# Antibody Fv variants against a Myroides DUF3887 domain-containing protein

Target sequence: MKKNIYLLILILLGSIQGFSQDMTKMSDEEIIKKSKEIAFNYINTDSFFNNSRVDNDMIVKTKVFLIKKEDEILKGNSNYKEGDKLIYIAYYRIDITQIPQAVIYIRLKDSKLVSKMRGTDGMGLDL

Starting Fv: VH: EVQLVQSGAEVKKPGASVKVSCKASGYSLRFYAHHWVRQAPGQGLEWIGGILPLLDETKYRRKFQGRVTMTADTSTSTVYMELSSLRSEDTAVYYCTRRQVLRGSFVFDYWGQGTLVTVSS VL: DVQVTQSPSSLSASVGDRVTITCRSSQSLQYSKENIMLSWYLHKPGKAPQLLIYGASNRASGVPDRFSGSGSGTDFTLTISSLQPEDFATYYCLQILYLPSTFGQGTKVEIK

Predicted starting complex, target first:
Amino acid sequence: MKKNIYLLILILLGSIQGFSQDMTKMSDEEIIKKSKEIAFNYINTDSFFNNSRVDNDMIVKTKVFLIKKEDEILKGNSNYKEGDKLIYIAYYRIDITQIPQAVIYIRLKDSKLVSKMRGTDGMGLDL
Amino acid sequence: EVQLVQSGAEVKKPGASVKVSCKASGYSLRFYAHHWVRQAPGQGLEWIGGILPLLDETKYRRKFQGRVTMTADTSTSTVYMELSSLRSEDTAVYYCTRRQVLRGSFVFDYWGQGTLVTVSS
Amino acid sequence: DVQVTQSPSSLSASVGDRVTITCRSSQSLQYSKENIMLSWYLHKPGKAPQLLIYGASNRASGVPDRFSGSGSGTDFTLTISSLQPEDFATYYCLQILYLPSTFGQGTKVEIK
Repeated sequence: MKKNIYLLILILLGSIQGFSQDMTKMSDEEIIKKSKEIAFNYINTDSFFNNSRVDNDMIVKTKVFLIKKEDEILKGNSNYKEGDKLIYIAYYRIDITQIPQAVIYIRLKDSKLVSKMRGTDGMGLDL
Repeated sequence: EVQLVQSGAEVKKPGASVKVSCKASGYSLRFYAHHWVRQAPGQGLEWIGGILPLLDETKYRRKFQGRVTMTADTSTSTVYMELSSLRSEDTAVYYCTRRQVLRGSFVFDYWGQGTLVTVSS
Repeated sequence: DVQVTQSPSSLSASVGDRVTITCRSSQSLQYSKENIMLSWYLHKPGKAPQLLIYGASNRASGVPDRFSGSGSGTDFTLTISSLQPEDFATYYCLQILYLPSTFGQGTKVEIK
């Protein structure tokens, strides 16, 4: 009972008030799980992805990485800086595994979305 | 701006290995797939394989599987292709290229200058 | 593997001629209604390949208007409306929807 109420309150606080959540001290498994929940909800509710919704049957690739100095060469991007830890989350159709349908980048320090792409909109992380 | 610069020409004997480098500048290497393409004398362009450094993922054409290794060193912004057990038919110009997405289409937008690898007895 | 076949393998033409090169894929290269994973490249000896056309029909930056692409599904065409001296080269189509990525065998355009 208390565990379920605590989980519900945490979800409500995160979604309604936009509380930033620091994931940098979590285990890799916890980071991936929470980031997939954030990405799944965002992709399936945001109008950017109206034609790119995802489901639990799709292939998901994830990667936690640190932004390095050389990454700041990217033109005009102010959403992240050297030293930020991000997680890449990409959803793929089972039949087309080299072209992601939806991609989300989340900063671990505050759980904020720093970049989003439909797989054909720009720079992709697939082969 | 965006540039891919490859290592110099190499002459090898059959059975040896060659490792070609491709240094990227003007962009962050690890967020792009990089591919290798070759052209043997009198032949067309042939795709060898590709690497996505961020995910440490590689894919190779089946005929090269077991003989080719692609790696990336993000600290030096360099991708590598190593081809082992060289044969005379591996004599070719080897190109590195960056995969890009333009308005939803995948392309190879920037290419290295090419590296001639000659395999002869 | 997806087979990509170009026609012709070579041709001879004069400056000012209209040149047409076809590319046929063993599978559809249509990713979506709007996105086609077929591109065209120009290659001259001693130089790197150069992107000409992406998405079957869009000219890359800096490519002259005389180059145009068309087609969808499995059948594609590159057209050079008025051949110039610098256009004598080998032309390749490339499919990059499926791995392995596959080039056509090339079309060599030579001076008549």

The site on the DUF3887 protein spanned a strand surface around Lys61, Lys63, Phe65 and Tyr88, the nearby Lys68 and helical Asp71, the loop around Gln98 and Ile99, and the C-terminal stretch. Binder residues carry HC (heavy chain) or LC (light chain), and all others belong to the target. Numbering is sequential along each chain.

All complexes were modeled, so contacts and outcomes alike are predictions, not measurements. Each trial was compared with the template, the best design up to that point.

## 1. HC H35L

HC H35L was predicted to be neutral, and the starting Fv remained the template. In CDR-H1, HC His35 had only grazed Leu127, and leucine made no lasting contact, so there was probably little to lose.

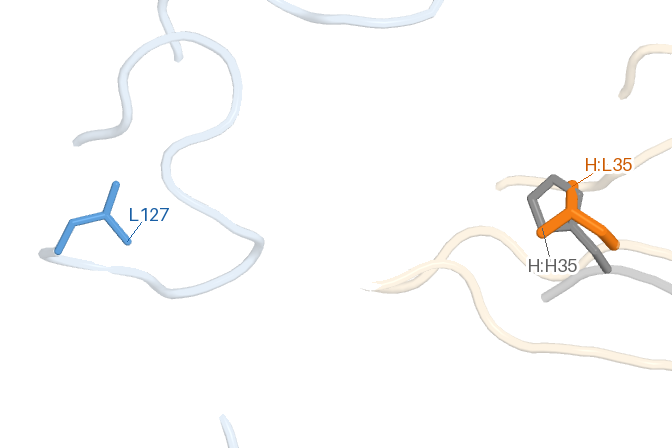
HC H35L near Leu127, with the old side chain gray, the new one orange and target residues blue. Here and below, any dashes link polar atoms that lie close in one sampled model; the text counts only contacts that most of the models share.

## 2. HC R30E

Predicted affinity decreased with HC R30E. HC Arg30 in CDR-H1 had formed a salt bridge with Asp71, hydrogen-bonded to the Leu66 backbone and rested against Lys68. Glutamate merely brushed Lys68, which also lost its hydrogen bond to framework HC Thr74. Complementing Asp71 apparently mattered more than relieving the like-charge approach to Lys68.

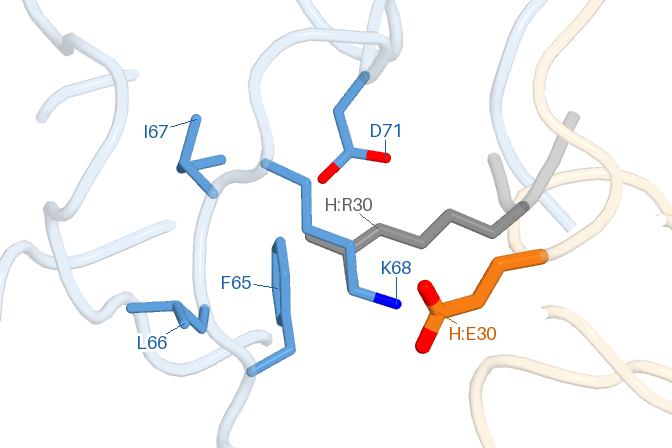
HC R30E with Leu66, Lys68 and Asp71.

## 3. HC Y27W + L52F + L54P + G104R

HC Y27W + L52F + L54P + G104R came out behind in the prediction. HC Arg104 gained a salt bridge to Asp121, and HC Trp27 skimmed Leu74. In CDR-H2, however, HC Phe52 lost contact with the target's tail, and HC Pro54 gave up leucine's packing against Lys63, Phe65 and Tyr88. Proline's short, rigid ring may have suited that surface poorly, though it was not tested alone.

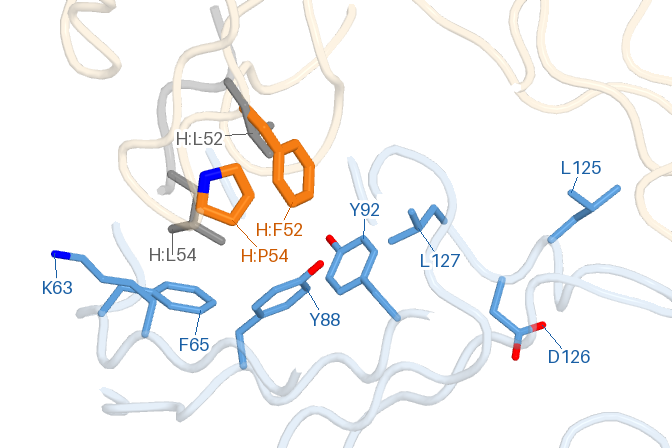
HC L52F + L54P with Lys63, Phe65, Tyr88 and Leu125 to Leu127.

## 4. HC F31W + Y32S + H35I + G104T

HC F31W + Y32S + H35I + G104T left predicted affinity about the same and was not kept. HC Trp31 preserved aromatic packing against Phe65 and added a hydrogen bond to Asp71, while the other changes involved marginal contacts. Hydrogen bonds from HC Thr74 to Lys68 and from the LC Leu97 backbone to Gln98 disappeared, perhaps offsetting the gain.

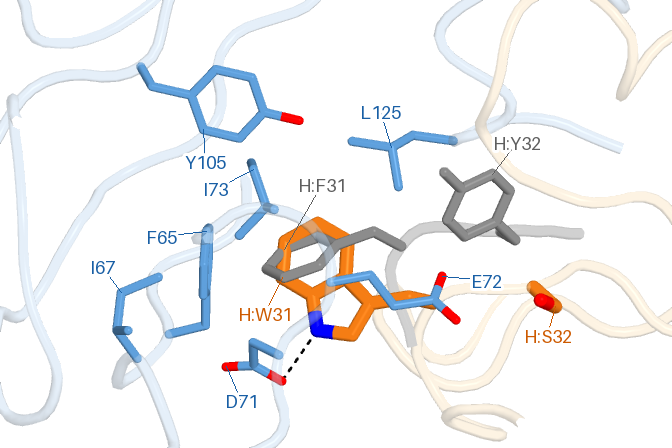
HC F31W + Y32S with Phe65, Asp71, Ile73 and Leu125.

## 5. HC F31L + L52Y + E57M + R99F

The HC F31L + L52Y + E57M + R99F variant was predicted to bind more weakly. HC Leu31 lost the packing around Phe65, and uncharged HC Met57 touched Lys61 without a salt bridge. HC Tyr52 and HC Phe99 both let go of Asp126 and Leu127, the latter meeting Ile99 instead. No single loss could be assigned the blame.

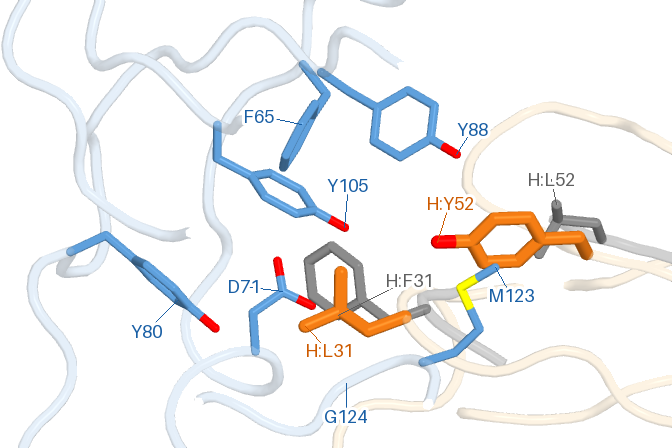
HC F31L + L52Y with Phe65, Asp71, Met123 and Gly124.

## 6. HC Y27V + F31Y

HC Y27V + F31Y was computed to be unfavorable. HC Val27 hardly reached the target. HC Tyr31 hydrogen-bonded to Asp71, as tryptophan had, but lost the contact with Phe65. This suggested that packing against Phe65 was worth more than the added polar contact.

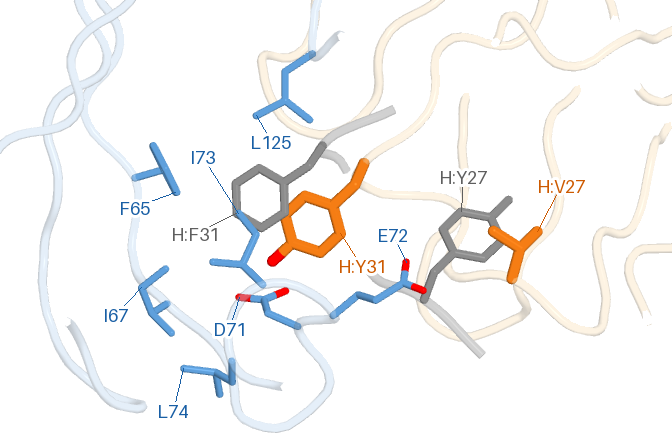
HC Y27V + F31Y with Phe65, Asp71, Glu72 and Ile73.

## 7. HC L55Y + LC L99S

With HC L55Y + LC L99S, predicted affinity decreased. HC Tyr55 still lay against Lys63 and Tyr88, and LC Ser99 in CDR-L3 still met Gln98. One leucine had become bulkier and the other smaller and polar, but the contacts did not explain the result.

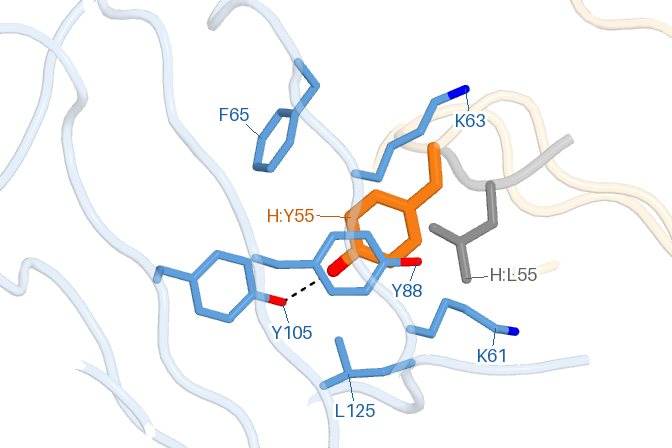
HC L55Y with Lys61, Lys63 and Tyr88.

## 8. HC L52F

HC L52F was predicted to be beneficial and became the template. HC Leu52 had packed against Leu125, Asp126 and Leu127, whereas phenylalanine only grazed Tyr88, and HC Glu57 lost its packing with Lys61. These contacts offered no reason for the gain. The result did suggest that trial 3 had suffered from the accompanying changes.

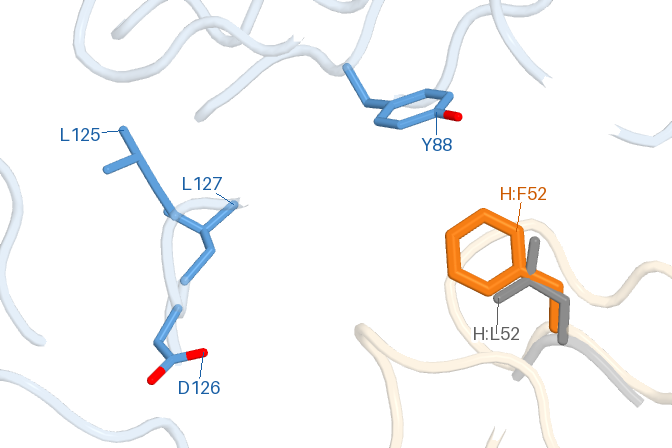
HC L52F with Tyr88, Leu125, Asp126 and Leu127.

## 9. HC R30N + LC Y31L

HC R30N + LC Y31L fell behind the new template in the prediction. Shorter, neutral HC Asn30 lost the Asp71 salt bridge and the Leu66 hydrogen bond. In CDR-L1, LC Tyr31 had spanned Ile96, Ile99 and Thr120, but leucine reached only Ile99. Either loss could have been responsible.

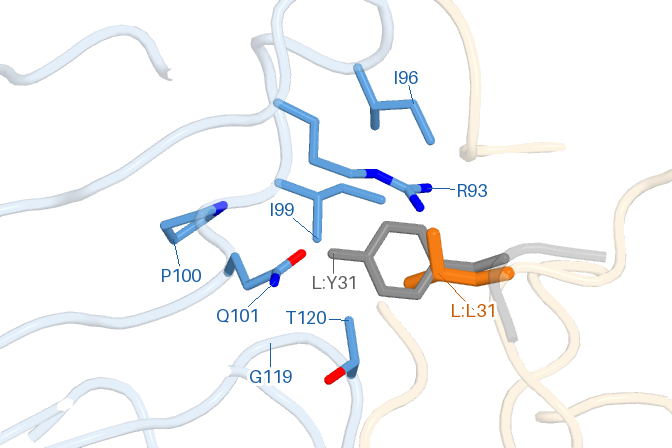
LC Y31L with Ile96, Ile99 and Thr120.

## 10. HC A33P + HC F106Y + LC Y31F + LC I96S

Predicted affinity decreased sharply with HC A33P + HC F106Y + LC Y31F + LC I96S. HC Pro33 gained packing with Gly124 and Leu127, and HC Tyr106 lay against Gln98 and Ile99, but LC Phe31 lost target Ile96. LC Ser96 lacked the earlier backbone hydrogen bond to Gln98, and HC Arg99 lost its bond to the Gln98 backbone. A loosened hold on this loop was a plausible cause.

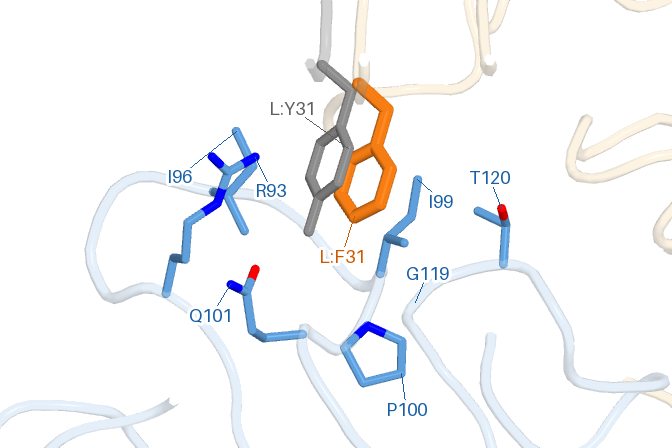
LC Y31F with Ile96, Ile99 and Thr120.

## 11. HC L55W

HC L55W was predicted to be strongly deleterious. In the template, HC Leu55 sat against Lys61, Lys63 and Tyr88. Tryptophan lost Lys61, although HC Phe31 picked up Leu125. The large indole probably fitted less well than leucine against the aliphatic stems of the lysines.

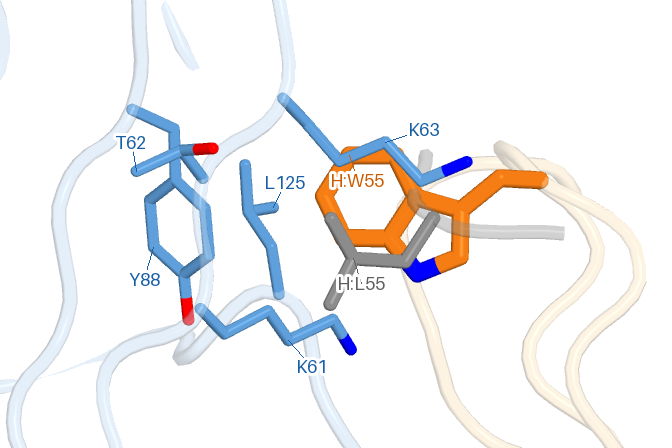
HC L55W with Lys61, Lys63 and Tyr88.

## 12. HC F106Y + LC I96L

The HC F106Y + LC I96L variant was predicted to bind more tightly and was carried forward. In CDR-H3, HC Tyr106 gave up Pro100, kept Ile99 and added a hydrogen bond to the Gly119 backbone, which a phenylalanine side chain cannot make. LC Leu96 preserved the backbone bond to Gln98. The new hydroxyl may have helped, but it was not tested alone and had not made this bond in trial 10.

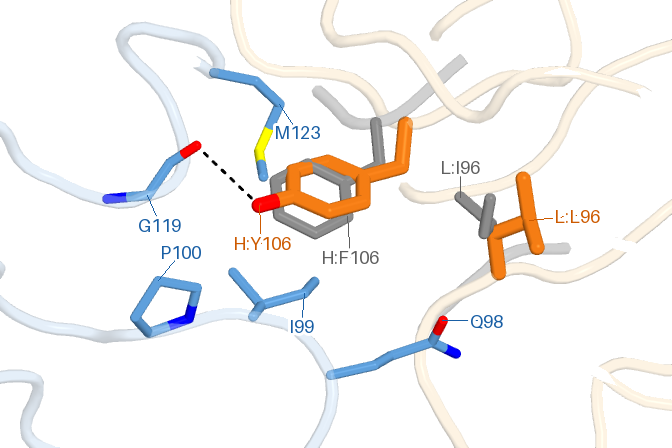
HC F106Y + LC I96L with Gln98, Ile99 and Gly119.

## 13. HC E57D + HC R99L + LC L99Y + LC S101N

HC E57D + HC R99L + LC L99Y + LC S101N came out ahead in the prediction and became the template. HC Asp57 kept the Lys61 salt bridge. HC Leu99 traded arginine's hydrogen bonds to Gln98 for packing against Gln98 and Met123, and HC Tyr106 packed more broadly. LC Tyr99 and LC Asn101 formed new hydrogen bonds to Gln98, while the LC Tyr98 backbone lost its own. Nonpolar packing from CDR-H3 and polar partners from CDR-L3 may have worked together.

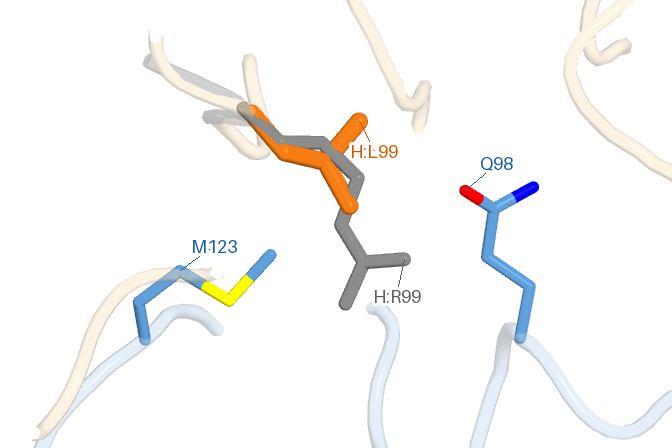
HC R99L with Gln98 and Met123.

## 14. HC R30W + HC F31Y + LC Y31M + LC Y99H

HC R30W + HC F31Y + LC Y31M + LC Y99H was computed to be highly unfavorable. HC Trp30 reached Phe65 but forfeited arginine's polar contacts, HC Tyr31 again lost Phe65, and HC Ser28 no longer bonded to Asp71. LC Met31 retained only Ile99, and LC His99 lost the Gln98 hydrogen bond. New contacts between HC Lys59 and Thr97 apparently could not offset damage in both patches.

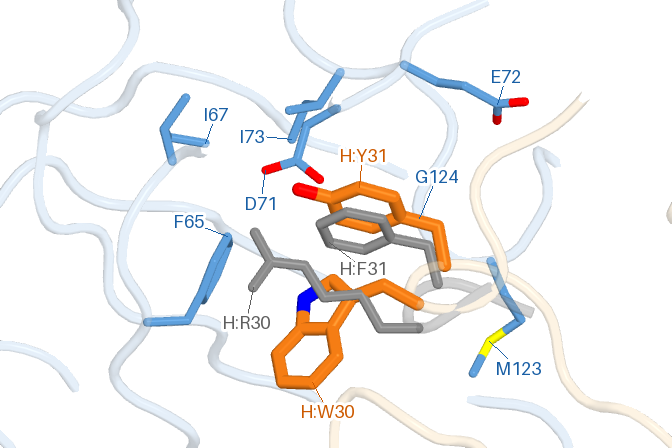
HC R30W + F31Y with Phe65, Asp71 and Ile73.

## 15. LC Y31F

On its own, LC Y31F decreased predicted affinity. The ring still covered Ile96, Ile99 and Thr120, and the only lost contact was between HC Phe31 and Gly124. The hydroxyl seemed to matter, although the contacts did not show why.

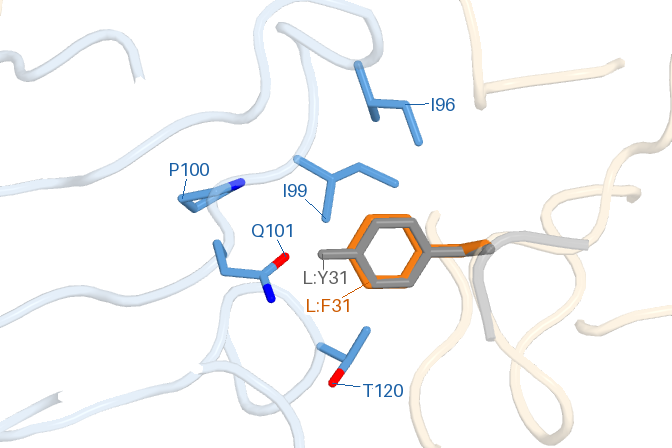
LC Y31F with Ile96, Ile99, Pro100 and Thr120.

## 16. HC L55T + G104A

HC L55T + G104A was predicted to be deleterious. Smaller, more polar HC Thr55 no longer reached Lys61. HC Ala104 gained packing with Thr120, but HC Tyr32 and HC Val101 lost Met123, and HC Leu99 lost Gln98. Either the shortened side chain or a disturbed CDR-H3 could have accounted for the outcome.

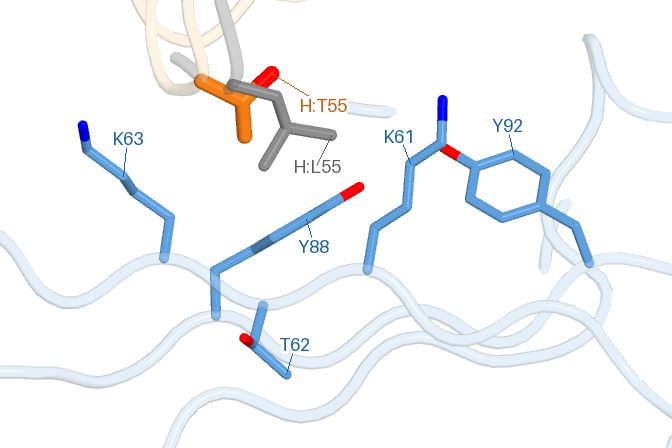
HC L55T with Lys61, Lys63 and Tyr88.

## Final design

The best design came from trial 13 and was far ahead of the start in the prediction. It carried HC L52F + E57D + R99L + F106Y and LC I96L + L99Y + S101N.

Final Fv: VH: EVQLVQSGAEVKKPGASVKVSCKASGYSLRFYAHHWVRQAPGQGLEWIGGIFPLLDDTKYRRKFQGRVTMTADTSTSTVYMELSSLRSEDTAVYYCTRLQVLRGSYVFDYWGQGTLVTVSS VL: DVQVTQSPSSLSASVGDRVTITCRSSQSLQYSKENIMLSWYLHKPGKAPQLLIYGASNRASGVPDRFSGSGSGTDFTLTISSLQPEDFATYYCLQLLYYPNTFGQGTKVEIK

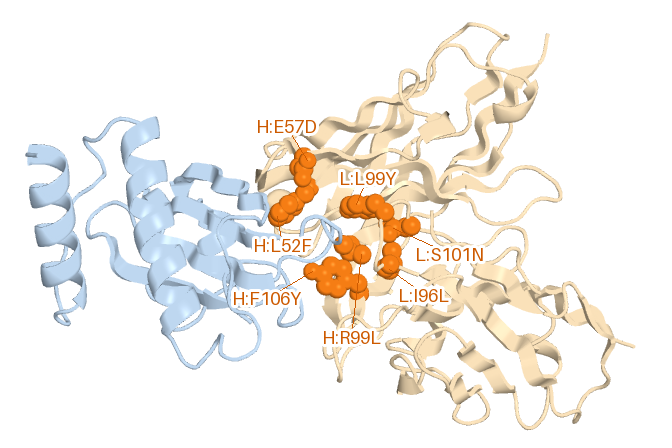
The final complex, with the target pale blue, the binder pale orange and side chains that differ from the start as orange spheres.

Around Asp71 and Phe65, the predictions favored HC Arg30 for its salt bridge and backbone hydrogen bond, beside an aromatic HC residue 31 that stayed against Phe65. Along the strands, they favored medium aliphatic side chains at HC 54 and 55, an acid at HC 57 facing Lys61, and HC Phe52 despite its sparse contacts. Around Gln98, Ile99 and Met123, the preferred combination was packing from HC Leu99, HC Tyr106 and LC Tyr31, with hydrogen bonds to Gln98 from LC Tyr99, LC Asn101 and the LC Leu96 backbone.

Single changes argued against an acid at HC 30, tryptophan at HC 55 and removal of the LC Tyr31 hydroxyl. Less certainly, combined changes argued against leucine or tyrosine at HC 31, proline at HC 54, tyrosine or threonine at HC 55, and serine at LC 96.